Student: The target is the bacterial large ribosomal subunit protein bL17: MRHRKDIRKLGRTKAHRKALIRNMAISFFQYGKIETTESKAKELKRTVESIISLGKKGDLASYRKINAIINHKPTLKKIKEIAERYKDRNGGYTQIIKLSSRKGDNAEQAIIKLV

The starting design is an antibody Fv: VH: QVQLVQSGAEVKKPGSSVKVSCKASGGTLRNSAISWVRQAPGQGLEWMGWIISSFEKVNYAQKFQGRVIITADESSNTAYMELNSLKSEDTAVYYCAKQKLEVDPGGFVTISDDEMIWGQGTMVTVSS VL: DIVLTQTPLSLPVSLGDQASISCRSSQSLLSSKGNNYLHWYLQKPGQSPKLLIYKASNRASGVPDRFSGSGSGTDFTLKISRVEAEDLGVYFCSQDFSTDDITFGAGTKLELK

Predicted starting complex, target first:
Amino acid sequence: MRHRKDIRKLGRTKAHRKALIRNMAISFFQYGKIETTESKAKELKRTVESIISLGKKGDLASYRKINAIINHKPTLKKIKEIAERYKDRNGGYTQIIKLSSRKGDNAEQAIIKLV
Amino acid sequence: QVQLVQSGAEVKKPGSSVKVSCKASGGTLRNSAISWVRQAPGQGLEWMGWIISSFEKVNYAQKFQGRVIITADESSNTAYMELNSLKSEDTAVYYCAKQKLEVDPGGFVTISDDEMIWGQGTMVTVSS
Amino acid sequence: DIVLTQTPLSLPVSLGDQASISCRSSQSLLSSKGNNYLHWYLQKPGQSPKLLIYKASNRASGVPDRFSGSGSGTDFTLKISRVEAEDLGVYFCSQDFSTDDITFGAGTKLELK
Repeated sequence: MRHRKDIRKLGRTKAHRKALIRNMAISFFQYGKIETTESKAKELKRTVESIISLGKKGDLASYRKINAIINHKPTLKKIKEIAERYKDRNGGYTQIIKLSSRKGDNAEQAIIKLV
Repeated sequence: QVQLVQSGAEVKKPGSSVKVSCKASGGTLRNSAISWVRQAPGQGLEWMGWIISSFEKVNYAQKFQGRVIITADESSNTAYMELNSLKSEDTAVYYCAKQKLEVDPGGFVTISDDEMIWGQGTMVTVSS
Repeated sequence: DIVLTQTPLSLPVSLGDQASISCRSSQSLLSSKGNNYLHWYLQKPGQSPKLLIYKASNRASGVPDRFSGSGSGTDFTLKISRVEAEDLGVYFCSQDFSTDDITFGAGTKLELK
């Protein structure tokens, strides 16, 4: 029998996490770079690279998927520009550098940027 | 071979500023972390800060925070260190040093530890 | 700030002697991944420092195998199995455990008796 913790609380935690990643992605596409924790940068990398791959595909279904994630018109325009920039590249659109101490705590800083 | 060539020696008065340059040849600053380290006469080494121009990131040693400005110009392949409000204890040889950036097995960019290229040093003398 | 204490500050030797230099850190330099972020440099008179040993025990490219580094956490040692004339100069340990707090030891002068 599974642990019966509050499923609404877990759903709100997932929704909060999704909103956090969405807001970081908007900032990332606006500036081409953000500074955040190592764990957040790693998670953001997956989302941003998926969005760029969809933007490169360029069909209406792909942009509807992007809009379901981002839901921010100025950012959708920016994503179109960025996808064109990487039209000849297959993956690896971002880099992350580690900048924090090597103690391995979750406060370690990183920068994620477009290549 | 990558080389770092620094600007020439300077004599400064207390309260003034100095800007030392560090030009890379045989490689690009873009793939590098550039540190600035000084050495007072007959004394040890003191780290001042580094720049990673490709990530637009600068870190300063706490001791120099607010007095030092480290910049890089990728078009001229040159890093700069400016030290303000000079005092006699700032008399030292100032070095730039380059480490390459690499990708670790986890896919992260890190500053490499296995190689460090040093400039020839720039003597800065602060005297009344 | 992480303080590095080197001993001795001066080490007179004859050529062919074994030399041993200690570096003690005020905090552990051992990362969660098992790396020790302690490095050794040699500065010959009138020259810039040159990297000898990185991450406590790894020789940099071109460094002779008579140089070895050991230690972990807070206590580190550089050994030269047989001192040659080209080995004379000042040895520094350095730590970069945190990328915003890089420090050096005071140095050990290796010199002829």

How does it sit?

Tutor: Its loops cover a patch of strands and the adjoining loop. I mark heavy and light chain residues H: and L:, numbered sequentially along each chain, and leave target residues unprefixed. H:Phe55 lies against Gln95, Ile96, Ile97, Ile111 and Lys113, while H:Val109 pairs its backbone with Ile96 and Lys98. H:Glu56, H:Lys57 and H:Asp104 form salt bridges with Lys33, Glu35 and Lys98, respectively, and the light chain gathers around Arg102. All structures and outcomes here are computed, not measured.

Student: What happens with H:Lys57 to Tyr, H:Val109 to Met and L:Lys33 to Asp?

Tutor: The predicted effect is neutral, so the starting design remains the parent, the best so far. H:Tyr57 still touches Leu99 and Ile111 but cannot form the Glu35 salt bridge. H:Met109 keeps the backbone pairing, and L:Asp33 removes a positive charge near Lys98. Gains and losses may cancel.

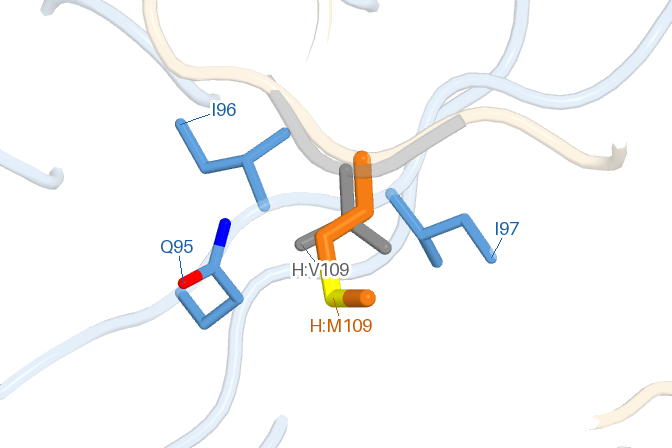
H:Val109 to Met beside Gln95, Ile96 and Ile97, with the old side chain gray, the new one orange and target residues blue. The close-ups each come from a single predicted structure, whose polar contacts are dashed; the text counts only contacts that most of the models share.

Student: What about H:Ser54 to Asp, H:Phe55 to Val and L:Ser98 to Phe?

Tutor: This variant is predicted to weaken binding greatly and is dropped. It has no reliable placement, so its contacts are unknown. Valine may be too small for the surface H:Phe55 covers, but the changes near Lys113 and Ser101 could also matter.

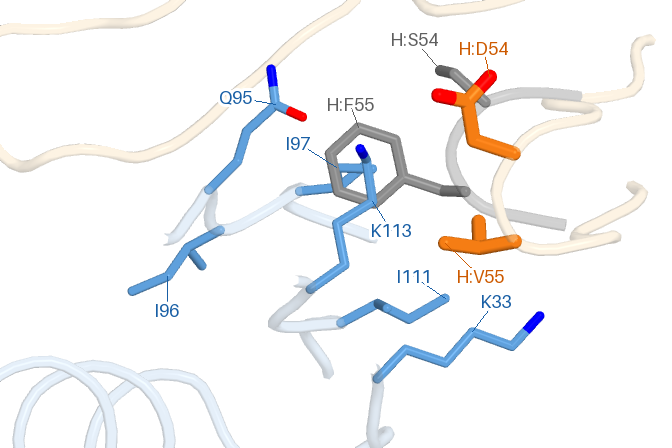
H:Phe55 to Val and H:Ser54 to Asp, with Lys33, Gln95, Ile96, Ile97, Ile111 and Lys113.

Student: And H:Phe55 to Asp with L:Ser98 to His?

Tutor: The pair is predicted to be very harmful, and the parent stays. The docking is again uncertain. A carboxylate probably suits the isoleucine patch poorly, though histidine also adds bulk beside Ser101.

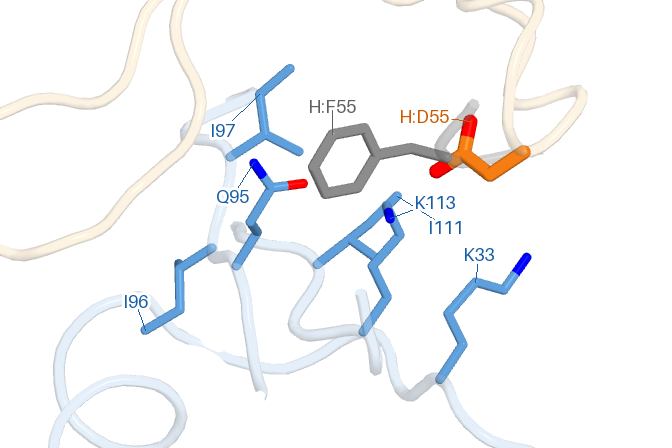
H:Phe55 to Asp, laid onto the parent's pose, with Lys33, Gln95, Ile96, Ile97, Ile111 and Lys113.

Student: How about H:Phe55 to Gly, H:Asp104 to Pro and L:Phe97 to Leu?

Tutor: They are predicted to destabilize the complex severely and are discarded. No dependable pose emerges. Glycine removes the ring from the hydrophobic patch, proline removes the charge facing Lys98, and leucine replaces a ring lying against Arg102 and Lys103. Any of these could contribute.

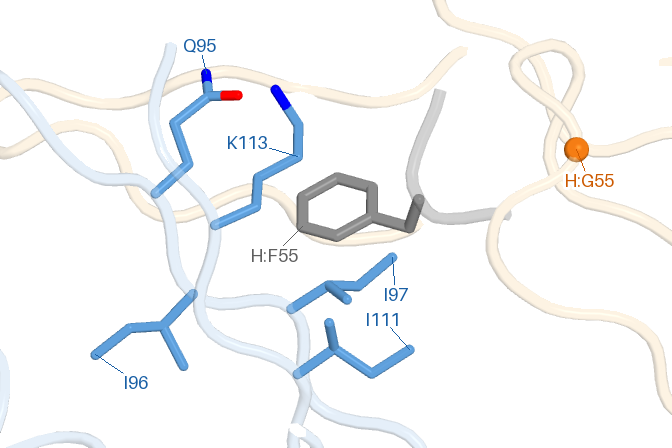
H:Phe55 to Gly, laid onto the parent's pose, with Gln95, Ile96, Ile97, Ile111 and Lys113.

Student: What do H:Phe55 to Trp and L:Ser31 to Asn do?

Tutor: They are predicted to strengthen binding, and this variant becomes the parent. H:Trp55 keeps the same neighbors and the backbone hydrogen bond to Lys33, perhaps covering the patch more fully. Position L:31 trades contact with Arg102 for a hydrogen bond to Glu108, which an amide suits. L:Lys33 also gains a salt bridge with Glu38, while H:Ile52 leaves Ile97. Neither substitution can be credited alone.

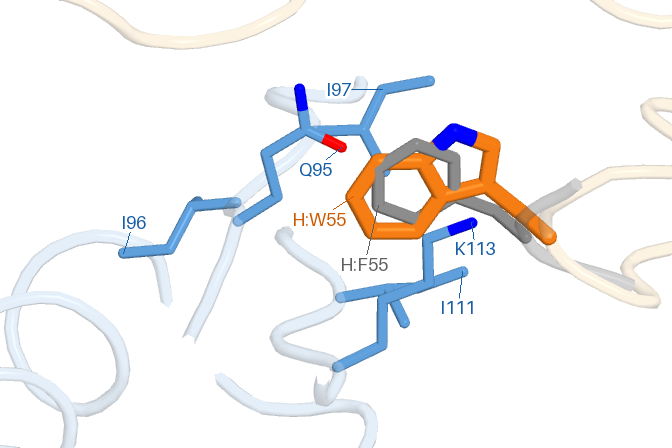
H:Phe55 to Trp, with Gln95, Ile96, Ile97, Ile111 and Lys113.

Student: What follows from H:Trp55 to Leu and L:Asp101 to Ser?

Tutor: The predicted effect is strongly negative, so the parent stands. The binder sits differently. H:Leu55 touches Ile97 and Ile111 but loses Lys33, Gln95, Ile96 and Lys113, and L:Ser101 lets go of Lys103. Together with the other variants at H:55, this suggests that a broad aromatic ring matters beyond hydrophobicity alone.

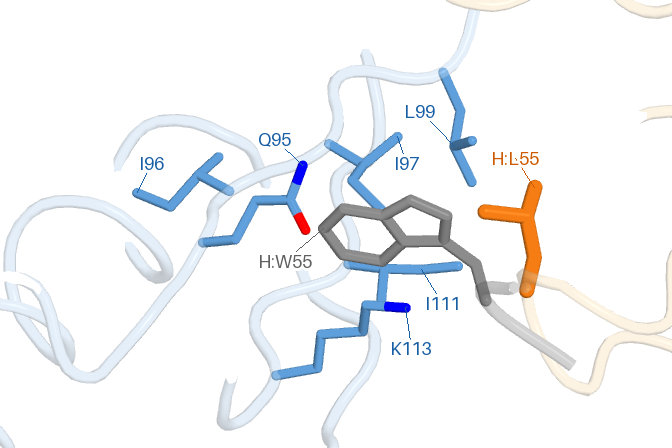
H:Trp55 to Leu, with Gln95, Ile96, Ile97, Leu99, Ile111 and Lys113.

Student: And H:Ser54 to Val, L:Phe97 to Leu and L:Asp101 to Glu?

Tutor: Predicted binding weakens sharply, and none is kept. In the parent, H:Ser54 hydrogen bonds to Lys113 through its backbone, L:Phe97 only grazes the target, and L:Asp101 rests against Lys103. A branched valine might strain the heavy chain loop, but without a trustworthy pose the cause stays open.

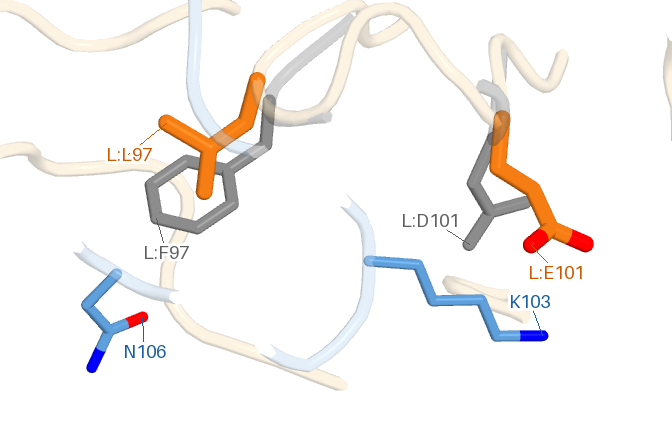
L:Phe97 to Leu and L:Asp101 to Glu, laid onto the parent's pose, with Lys103 and Asn106.

Student: What about H:Phe108 to Trp, L:Ser98 to Gly and L:Thr99 to Val?

Tutor: This set is predicted to be highly harmful and is set aside. Its position on the target is unresolved. Tryptophan may crowd the space H:Phe108 occupies among Lys42, Ile96 and Lys98. Glycine could loosen the light chain loop, where L:Thr99 makes backbone hydrogen bonds with Ser100 and Ser101.

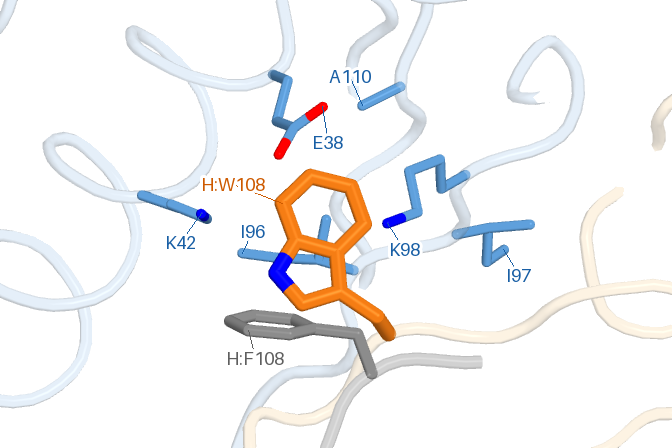
H:Phe108 to Trp, with Glu38, Lys42, Ile96, Ile97, Lys98 and Ala110.

Student: How do H:Ser54 to Ile, H:Glu56 to Ile and L:Asn31 to Trp fare?

Tutor: They are predicted to destabilize the complex greatly, leaving the parent in place. The new contacts cannot be read with confidence. Still, isoleucine cannot replace the salt bridge from H:Glu56 to Lys33, and tryptophan puts a bulky ring where an amide meets Glu108. Losing those polar pairings is a plausible cost.

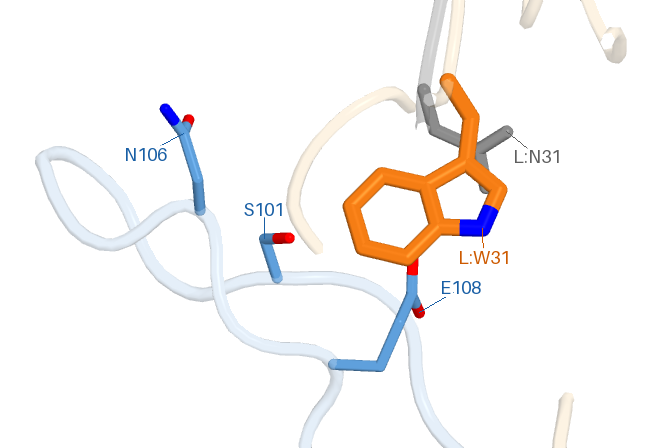
L:Asn31 to Trp, laid onto the parent's pose, with Ser101, Asn106 and Glu108.

Student: And H:Val58 to Ile, H:Asp114 to Asn and H:Met116 to Glu?

Tutor: The predicted effect is positive, and all three carry forward. None touches the target steadily before or after, although L:Asp100 gains contact with Lys103. The contacts do little to explain this, and an indirect effect on loop shape is only a guess.

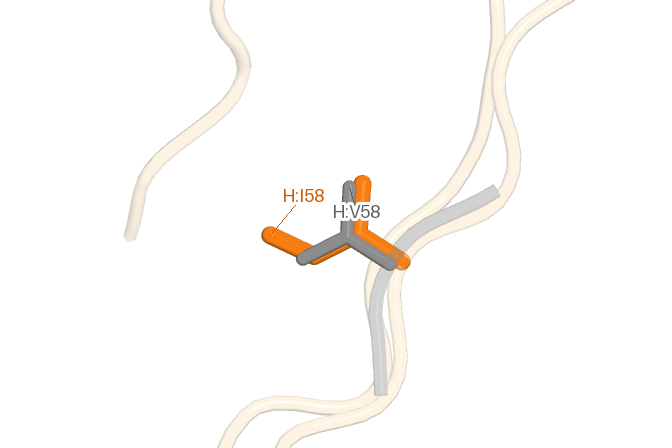
H:Val58 to Ile, with no target residue close enough to draw.

Student: What happens with L:Tyr37 to Asp, L:Ser98 to Gly and L:Asp101 to Lys?

Tutor: Binding is predicted to weaken, so the parent is retained. L:Tyr37 hydrogen bonds to Glu108 in the parent, and the shorter aspartate loses that. L:Gly98 gives up Arg102 and Lys103 for a backbone bond with Ser101. L:Lys101 loses Lys103, perhaps through charge repulsion. The heavy chain gains some contacts but loses others, including the Lys98 salt bridge.

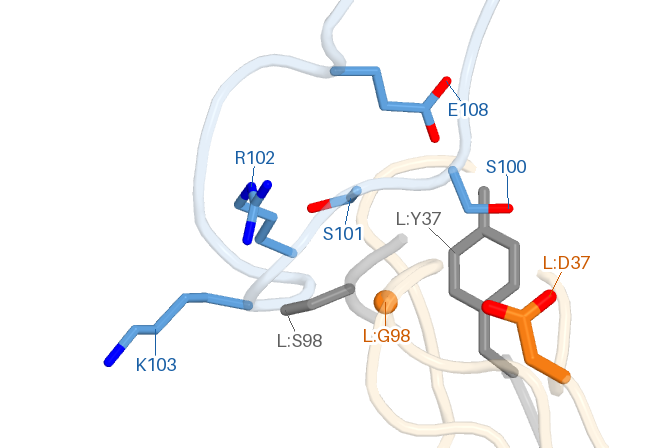
L:Ser98 to Gly and L:Tyr37 to Asp, with Ser100, Ser101, Arg102, Lys103 and Glu108.

Student: How about H:Phe108 to Ile, H:Thr110 to Ser and H:Ile111 to Pro?

Tutor: These are predicted to be harmful and are not kept. H:Ile108 still meets Ile96 and Lys98 but misses Lys42, suggesting that the ring fits better. H:Ser110 only brushes Lys98, where threonine sits snugly, and proline may reshape the loop. The salt bridge from H:Asp104 to Lys98 also disappears.

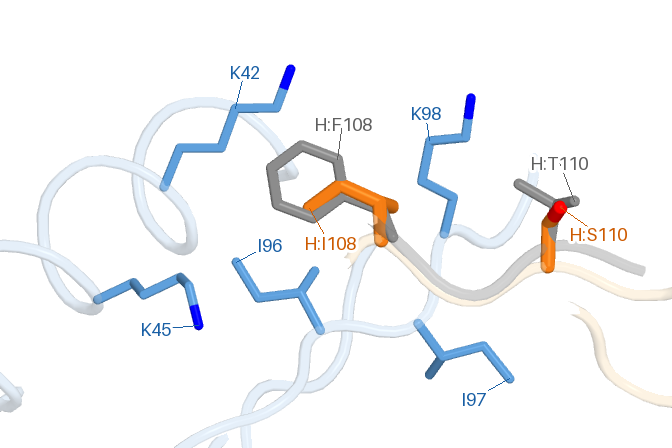
H:Phe108 to Ile and H:Thr110 to Ser, with Lys42, Lys45, Ile96, Ile97 and Lys98.

Student: What do H:Ala33 to Lys, H:Asp104 to Tyr and H:Pro105 to Thr do?

Tutor: They are predicted to stabilize the complex, making this the new parent. None of the new side chains contacts the target steadily, and the Lys98 salt bridge goes, so it seems dispensable. Nearby, the H:Gly106 backbone bonds to Lys45, H:Gly107 pairs with Ile96, and H:Phe108 trades Lys98 for Lys45. The loop may settle better, though the same glycine bonds appear in the less favorable variant carrying L:Asp37, so they cannot be the whole explanation.

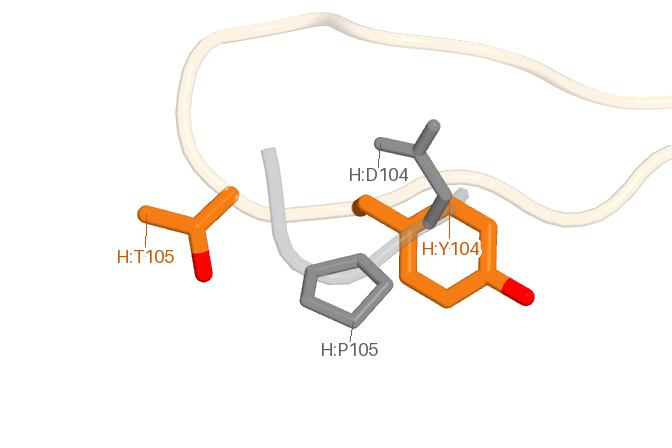
H:Asp104 to Tyr and H:Pro105 to Thr, with the old binder laid onto the new pose and no target residue close enough to draw.

Student: And L:Phe97 to Tyr, L:Ser98 to Thr and L:Asp100 to Gln?

Tutor: The set is predicted to be harmless but no real help, so the parent stays. L:Tyr97 remains marginal, and L:Thr98 keeps Arg102 and Lys103 while adding Ser101. L:Gln100 loses the hydrogen bond to the Lys103 backbone, which may offset that gain.

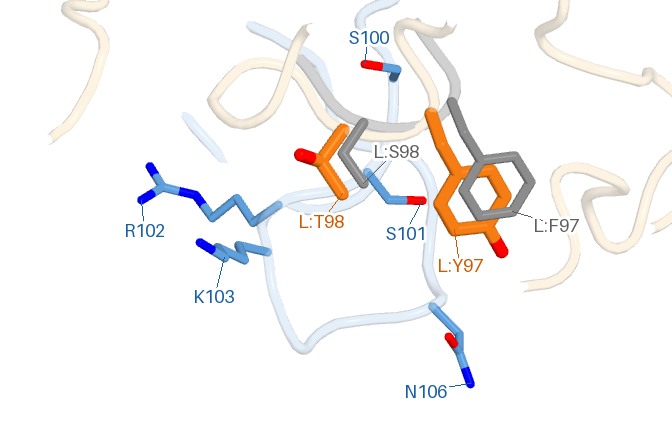
L:Ser98 to Thr and L:Phe97 to Tyr, with Ser100, Ser101, Arg102, Lys103 and Asn106.

Student: Which design is best overall?

Tutor: The current parent, with a confidently modelled interface and much stronger predicted binding than the start. It carries H:Lys33, H:Trp55, H:Ile58, H:Tyr104, H:Thr105, H:Asn114, H:Glu116 and L:Asn31: VH: QVQLVQSGAEVKKPGSSVKVSCKASGGTLRNSKISWVRQAPGQGLEWMGWIISSWEKINYAQKFQGRVIITADESSNTAYMELNSLKSEDTAVYYCAKQKLEVYTGGFVTISDNEEIWGQGTMVTVSS VL: DIVLTQTPLSLPVSLGDQASISCRSSQSLLNSKGNNYLHWYLQKPGQSPKLLIYKASNRASGVPDRFSGSGSGTDFTLKISRVEAEDLGVYFCSQDFSTDDITFGAGTKLELK

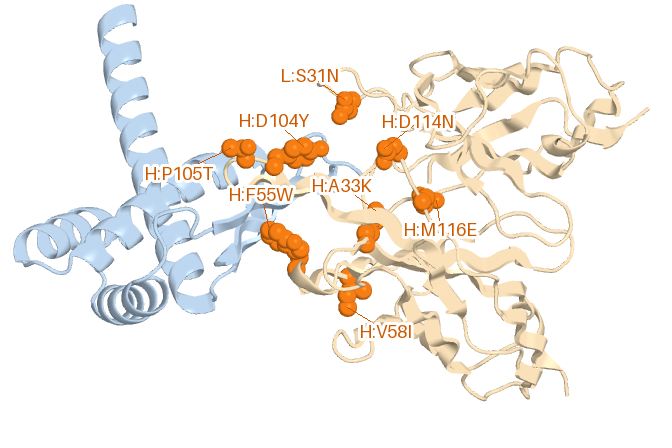
The final complex, with the target pale blue, the binder pale orange and side chains differing from the start as orange spheres.

Student: What does this target want from a binder?

Tutor: The predictions favor a large aromatic at H:55 over Ile97 and Ile111, phenylalanine at H:108 against Lys42, Lys45 and Ile96, and backbone pairing from H:109, which tolerates valine or methionine. Around that core, they favor an acid at H:56 for Lys33, a hydrogen bond donor at L:31 for Glu108, small hydroxyl-bearing residues at L:98 and L:99, and aspartate at L:101 beside Lys103. They disfavor shrinking or charging H:55, replacing H:Ser54 with acidic or branched residues, and stripping polar contacts from the light chain. Since substitutions always come in groups here, each preference is an inference.